Biochemist: The target is a nitrogenase-associated protein from Rhodospirillales: MVEVIFYAKPGCKGNARQLQVLQASGHRVVVRDLLSEPWTAERLHGFFGERKVVDWFNRSAVRIKSGEIVPEHLSAEAAMTLLLDDPALIRRPLMEAAGERRAGWEPEEIARWIGLGSEMSPGKEGCAAAAGNKRSAASP

The starting minibinder is: MARFTEKELERFLRALKRDLRKIRRARRRGKKVNPRAEITLKQLYYRKLRELRRVRRRRRRRQ

In silico complex, binder last:
Amino acid sequence: MVEVIFYAKPGCKGNARQLQVLQASGHRVVVRDLLSEPWTAERLHGFFGERKVVDWFNRSAVRIKSGEIVPEHLSAEAAMTLLLDDPALIRRPLMEAAGERRAGWEPEEIARWIGLGSEMSPGKEGCAAAAGNKRSAASP
Amino acid sequence: MARFTEKELERFLRALKRDLRKIRRARRRGKKVNPRAEITLKQLYYRKLRELRRVRRRRRRRQ
């Protein structure tokens, strides 16, 4: 029903599934590469809103799991500097739709915001086709 | 690889120093903090400092 600008990491399986859910819900999705986007501090901060600094980060990032980066010890300014220096640390996905910007995949919130349809593809043609036949869907 | 203004770089450098002090204080108080966290913030600090110096040099050359 709406246009969604979806900022994601190329090759991320989780982001690919999220994209499919949005498309199956009837949204027009424009995909952008989060890692190469020319972010400014202002643009990026707009996706986080009132969230705590710790919630700006991709918890799966190696530098965070190893304890190299400790988000709880960071001021907002230092956190933003880190995120702009290493976009892989940014919480994914970032979405822009209906005049709002949001970060993270929270299905209940997204359903209230723009809707998630009930006409999901049930199909896993059994063959685990999603795993074995990416070439038909891959665009690179 | 966003670019920052001179004022933004100065602000970030001050914030990085404060965060480095907080990490050092947490370690003295016995909290478990990965030592690489301090090293990483120091490396970021010096990278941004070099960027600030380049911005300042380019401005001076145009006068």
């Amino acid at each position: 029903m709406v246009e969604v600008i979806f900022y994601a990491k190329p090759g991320c399986k989780g982001n690919a599934r999220q994209l499919q859910v949005l498309q199956a819900s009837g949204h027009r999705v424009v995909v952008r590469d989060l890692l190469s986007e020319p972010w400014t501090a202002e643009r990026l901060h707009g996706f986080f809103g009132e969230r705590k600094v710790v919630d700006w980060f991709n918890r799966s990032a190696v530098r965070i799991k190893s304890g190299e980066i400790v988000p709880e010890h960071l001021s907002a300014e230092a956190a933003m500097t880190l995120l702009l220096d290493d976009p892989a640390l940014i919480r994914r996905p970032l979405m822009e739709a209906a005049g709002e910007r949001r970060a993270g995949w929270e299905p209940e919130e997204i359903a209230r915001w723009i809707g998630l349809g009930s006409e999901m593809s049930p199909g896993k043609e059994g063959c685990a086709a999603a795993a074995g036949n990416k070439r038909s869907a891959a665009s690179p | 690889m966003a670019r920052f203004t001179e004022k933004e770089l100065e602000r970030f450098l001050r914030a990085l120093k404060r965060d480095l002090r907080k990490i050092r204080r947490a370690r003295r108080r016995g909290k478990k903090v990965n030592p690489r966290a301090e090293i990483t913030l120091k490396q970021l600090y010096y990278r941004k400092l070099r960027e600030l110096r380049r911005v300042r040099r380019r401005r001076r050359r145009r006068q």

All structures and binding effects here are inferred by computation, not measured.

The first variant is N34H, in a binder loop where Asn34 rests against target Gly67. Is it predicted to retain, exceed or fall short of the starting design's binding?

Structural biologist: It is predicted to fall short. The binder cannot be placed reliably on the target, so there are no contacts to explain why. The starting sequence remains the working design.

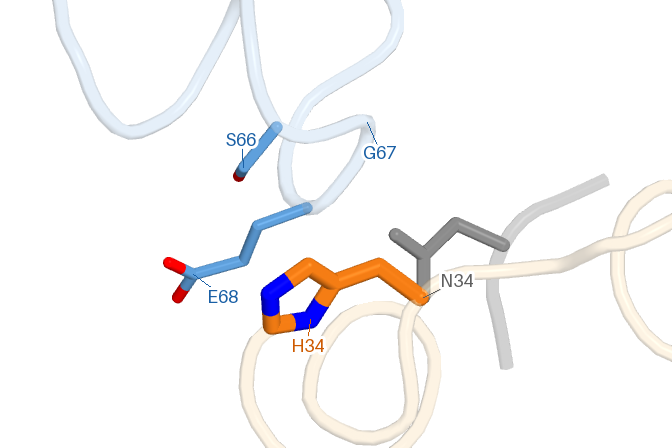
N34H beside target Ser66, Gly67 and Glu68, with the old side chain gray, the new one orange and target residues blue. The close-ups each come from a single predicted structure, whose polar contacts are dashed; the text counts only contacts that most of the models share.

Biochemist: Take A15L, D19I and A37V together. In the binder's first helix, Ala15 touches target Glu77, and Asp19 hydrogen-bonds to the backbone and side chain of target Ser75. In its second, Ala37 grazes target Glu68. Would you expect these mutations to destabilise the complex?

Structural biologist: Yes, it is likely destabilised, and they are dropped. No dependable pose emerges. Isoleucine cannot make aspartate's hydrogen bonds, which may matter, but the blame cannot be assigned to one mutation.

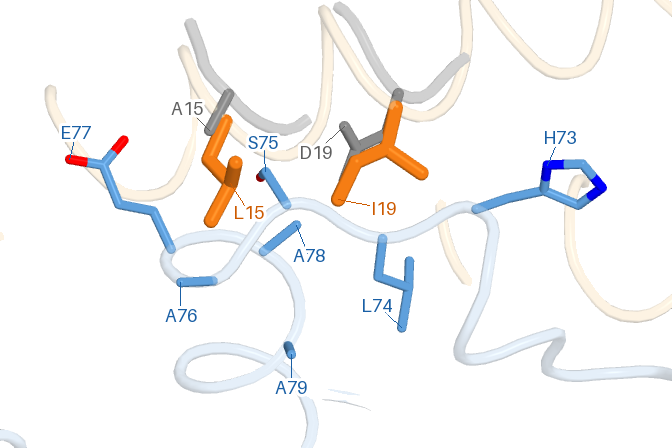
D19I and A15L laid onto the earlier pose, alongside target residues His73 to Ala79.

Biochemist: T40G removes a hydrogen bond between Thr40, in the binder's second helix, and target Glu68. Is this variant predicted to bind more strongly?

Structural biologist: Yes, modelled binding is stronger, and it becomes the working design. Gly40 only brushes target Gly67 and Glu68, and the binder shifts. Its Phe4 gains packing on target Thr81 and Asp85, and its Phe12 on target Ala78, while its Leu16, Arg36 and Leu44 give up contacts. Removing the side chain may let it settle into a better fit.

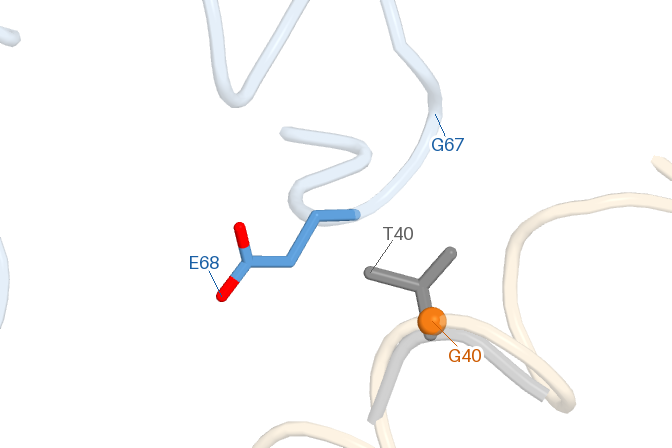
T40G near target Gly67 and Glu68, with the old binder laid onto the new pose.

Biochemist: Further along that helix, binder Lys48 forms a salt bridge with target Asp85. Is K48Y expected to be a stronger binder?

Structural biologist: Yes, far stronger by prediction, and it is kept. Tyr48 hydrogen-bonds to target Arg63 and Asp85 and lies against target Leu82 and Asp85. Binder Arg3 also gains a hydrogen bond to the backbone of target Leu84, and binder Leu44 meets target Glu68 and Ile69. Tyrosine probably suits this mixed patch by offering a ring to the leucine and a hydroxyl to the charged groups.

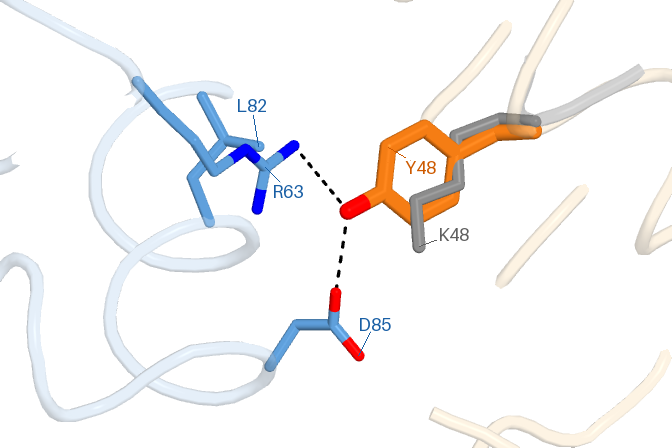
K48Y with target Arg63, Leu82 and Asp85.

Biochemist: Phe12, in the binder's first helix, covers target Ala78, Thr81 and Leu82. Does F12L retain, exceed or fall short of the working design's predicted binding?

Structural biologist: It falls far short in the prediction, so Phe12 stays. Leucine still touches target Ala78 and Thr81 but misses Leu82. Being hydrophobic seems insufficient here without the ring's reach.

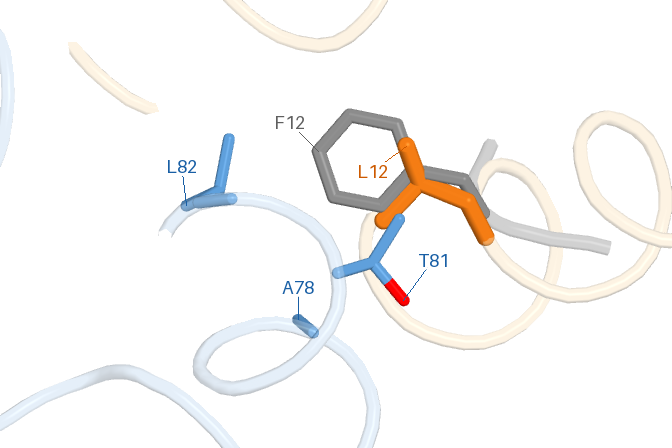
F12L with target Ala78, Thr81 and Leu82.

Biochemist: Binder Glu8, in the same helix, has no consistent contact with the target. Would you expect E8Q to destabilise the complex?

Structural biologist: No, stability likely stays about the same. Glutamine finds no steady partner either, which suggests the charge matters little, although binder Arg3 loses its hydrogen bond to target Leu84. The working design keeps Glu8.

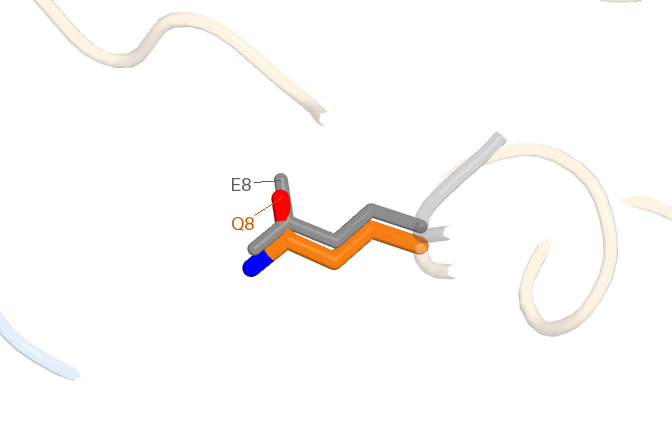
E8Q on the binder, with no target residue near enough to be drawn.

Biochemist: Leu44, in the binder's second helix, sits against target Glu68, Ile69 and Leu82. Is L44Y predicted to bind more strongly?

Structural biologist: No, it is predicted to bind much more weakly, and is discarded. Tyr44 hydrogen-bonds to target Arg63 and still touches Leu82, but leaves Glu68 and Ile69. Binder Tyr48 also loses its packing on target Leu82, though binder Leu16 reaches target Ala78. The larger ring may crowd a spot that leucine fits neatly.

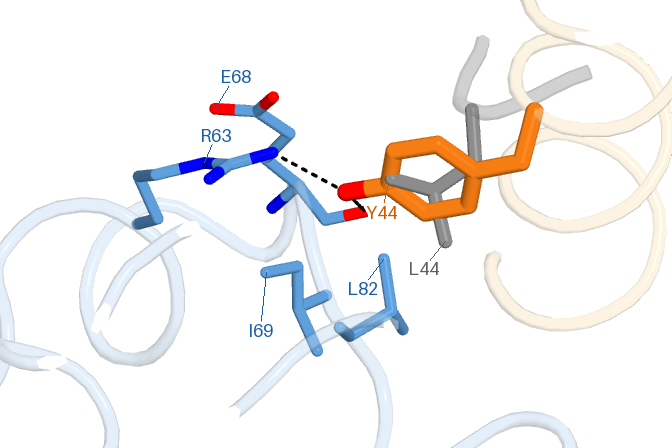
L44Y among target Arg63, Glu68, Ile69 and Leu82.

Biochemist: Met1, at the binder's N-terminus, only skims target Asp85. Is M1S a stronger binder in the predictions?

Structural biologist: No, it is expected to bind about as well. Serine makes the same glancing contact, so this side chain probably contributes little. The working design is unchanged.

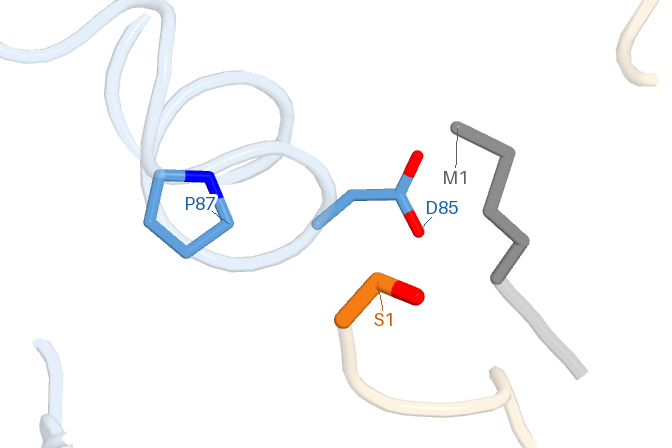
M1S near target Asp85 and Pro87, with the old binder laid onto the new pose.

Biochemist: Now R3W, L16V and R18M. The binder's loop residue Arg3 hydrogen-bonds to target Leu84. In its first helix, Leu16 brushes target Leu74 and Ala78, and Arg18 forms a salt bridge with target Glu77. Does predicted binding match, exceed or fall short of the working design's?

Structural biologist: Computed binding falls far short, and none is kept. Trp3 and Met18 have no steady target contacts, Val16 just grazes target Ala78, and binder Met1 settles on target Asp85. Losing the arginines' polar interactions is a plausible cause, but the individual effects cannot be separated.

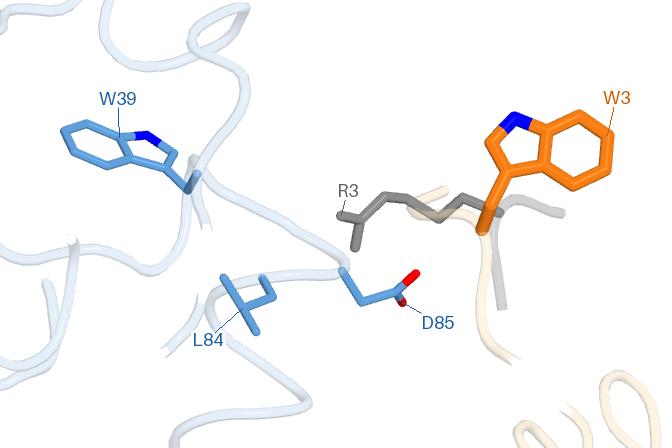
R3W with target Trp39, Leu84 and Asp85.

Biochemist: Y48L replaces the binder tyrosine that engages target Arg63, Leu82 and Asp85. Would you expect it to destabilise the complex?

Structural biologist: Yes, it is likely destabilised severely, so Tyr48 stays. There is no trustworthy pose to inspect. Since lysine also does much worse here, the position probably benefits from combining a ring with a hydrogen-bonding group.

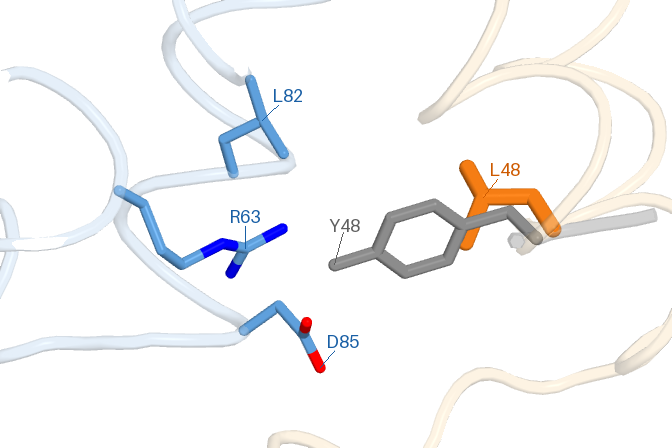
Y48L laid onto the earlier pose, beside target Arg63, Leu82 and Asp85.

Biochemist: Binder Asp19 now lies against target Leu74 and Ser75, still hydrogen-bonded to the serine. Is D19Y predicted to bind more strongly?

Structural biologist: No, modelled binding is weaker, and Asp19 remains. Tyrosine leans on target His73 and Leu74 without bonding to Ser75. The binder shifts and makes other contacts, but its Phe4 leaves target Thr81 and Asp85, and its Phe12 leaves target Ala78. The added bulk apparently cannot make up for those losses.

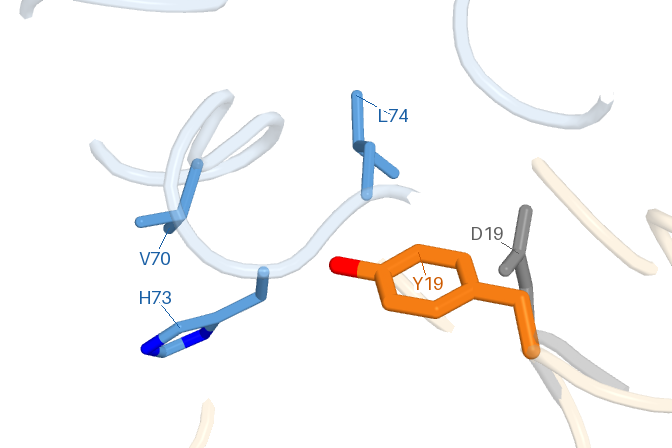
D19Y near target Val70, His73 and Leu74, with the old binder laid onto the new pose.

Biochemist: Consider N34H, Q43Y and R47K. Binder Asn34 now touches target Val70 and hydrogen-bonds to target Glu72 and, through its own backbone, His73. In the second helix, binder Gln43 grazes target Glu68, while binder Arg47 forms a salt bridge with that glutamate near the like-charged target Arg63. Is this expected to be a stronger binder?

Structural biologist: No, it is predicted to bind about as well, and is not adopted. His34 keeps the backbone bond and touches target Val70 and Glu72, without hydrogen-bonding to the latter. Lys47 behaves like arginine, and Tyr43 rests on target Glu68. Binder Val33 gains contact while binder Arg3 and Leu44 lose some, so the effects may cancel.

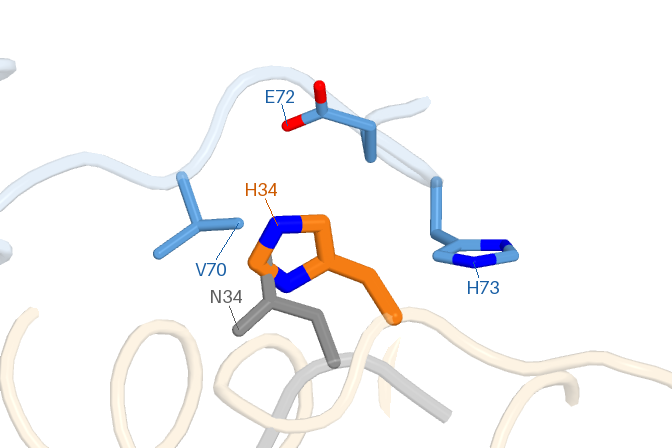
N34H with target Val70, Glu72 and His73.

Biochemist: What about A15L alone, where binder Ala15 touches target Glu77? Does it retain, exceed or fall short of the working design's predicted binding?

Structural biologist: It is predicted to retain it, and Ala15 stays. Leucine contacts target Glu77 and Ala78, and binder Val33 meets target His73. However, binder Arg11 loses packing on that glutamate and binder Arg3 loses its hydrogen bond. There seems to be room for leucine, but no net benefit.

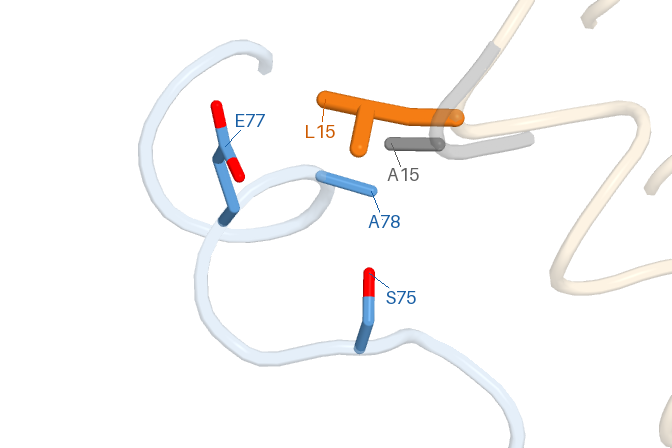
A15L with target Ser75, Glu77 and Ala78.

Biochemist: M1S, F4L and N34H all lie in binder loops. Met1 skims target Asp85, Phe4 rests on target Thr81 and Asp85, and Asn34 engages target Val70, Glu72 and His73. Would you expect these mutations to destabilise the complex?

Structural biologist: No, it is likely stabilised, and all three enter the working design. Ser1 and Leu4 keep their predecessors' contacts. His34 holds on to target Val70 and His73 but loses the bond to Glu72, and binder Val33 gains packing on target His73. These contacts do not clearly explain the gain, and no single mutation can be credited.

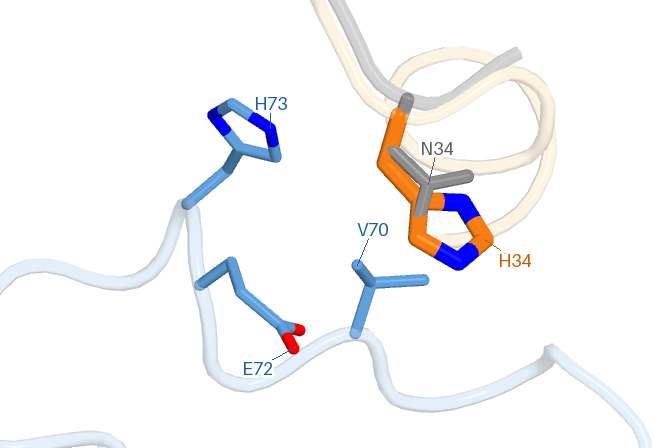
N34H beside target Val70, Glu72 and His73.

Biochemist: D19E keeps the charge but lengthens the binder side chain that touches target Leu74 and hydrogen-bonds to Ser75. Is it predicted to bind more strongly?

Structural biologist: No, computed binding is far weaker, so Asp19 stays. Glutamate touches target Leu74 and Ala78 and still bonds to the backbone of Ser75, but not its side chain, and the binder adopts a different pose. Aspartate's shorter reach probably matters as well as its charge.

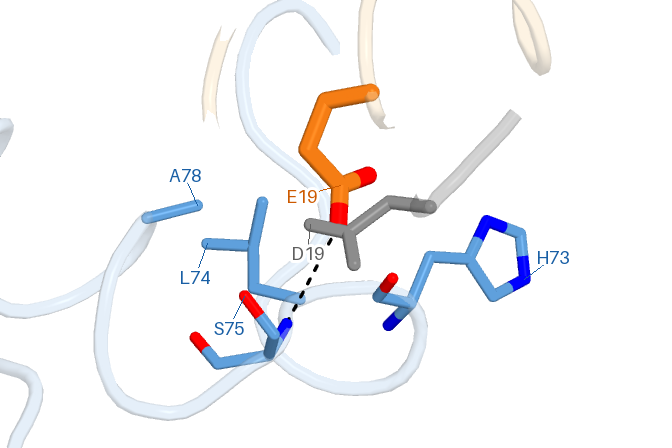
D19E with target His73, Leu74, Ser75 and Ala78.

Biochemist: Take A2G, K22E and Q43Y. The binder's loop residue Ala2 brushes target Asp85, its first-helix Lys22 has no steady target contact, and its Gln43 grazes target Glu68. Is this predicted to be a stronger binder?

Structural biologist: No, it is expected to bind about as well, and the working design stands. The backbones of binder Ser1, Gly2 and Arg3 hydrogen-bond to target Asp85, while Glu22 and Tyr43 make no lasting contact. Bonds from a presumably flexible terminus may add little.

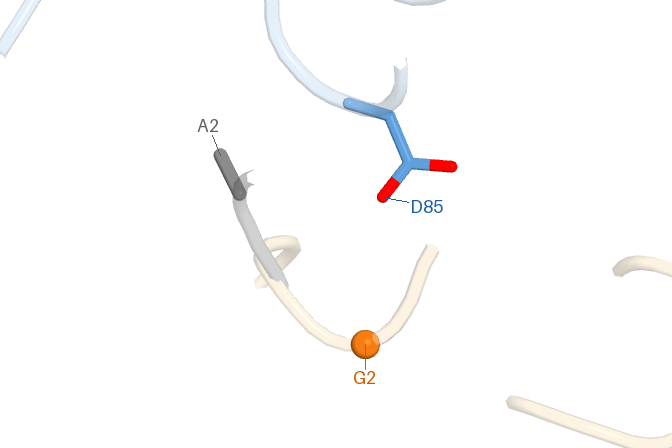
A2G near target Asp85, with the old binder laid onto the new pose.

Biochemist: Which design comes out best overall?

Structural biologist: The one carrying M1S, F4L, N34H, T40G and K48Y. It has a confidently modelled interface and is predicted to bind far better than the start. Its sequence is: SARLTEKELERFLRALKRDLRKIRRARRRGKKVHPRAEIGLKQLYYRYLRELRRVRRRRRRRQ

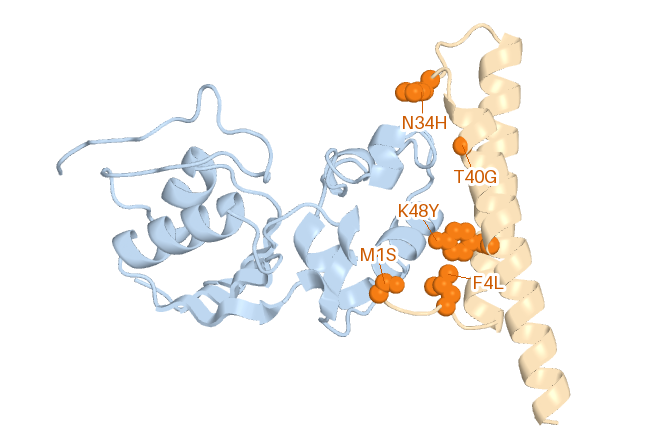
The whole final complex, with the target pale blue, the binder pale orange and side chains that differ from the start as orange spheres.

Biochemist: What does this target want from a binder?

Structural biologist: The predictions favor covering target Ala78, Thr81 and Leu82 with well-fitted side chains: phenylalanine at binder position 12, leucine at 44, and at 48 a tyrosine that also hydrogen-bonds to target Arg63 and Asp85. They favor a short aspartate at binder position 19 for target Ser75, and glycine over threonine at 40.

Around that core, binder Arg11 and Arg18 pair with target Glu77, binder Arg47 pairs with target Glu68, and the binder's Val33–His34 loop meets target Val70 and His73. Binder positions 1, 4, 8 and 15 look more forgiving.

The predictions argue against leucine at binder positions 12 or 48, tyrosine at 44, a longer or bulkier residue at 19, and changing Arg3, Leu16 and Arg18 together.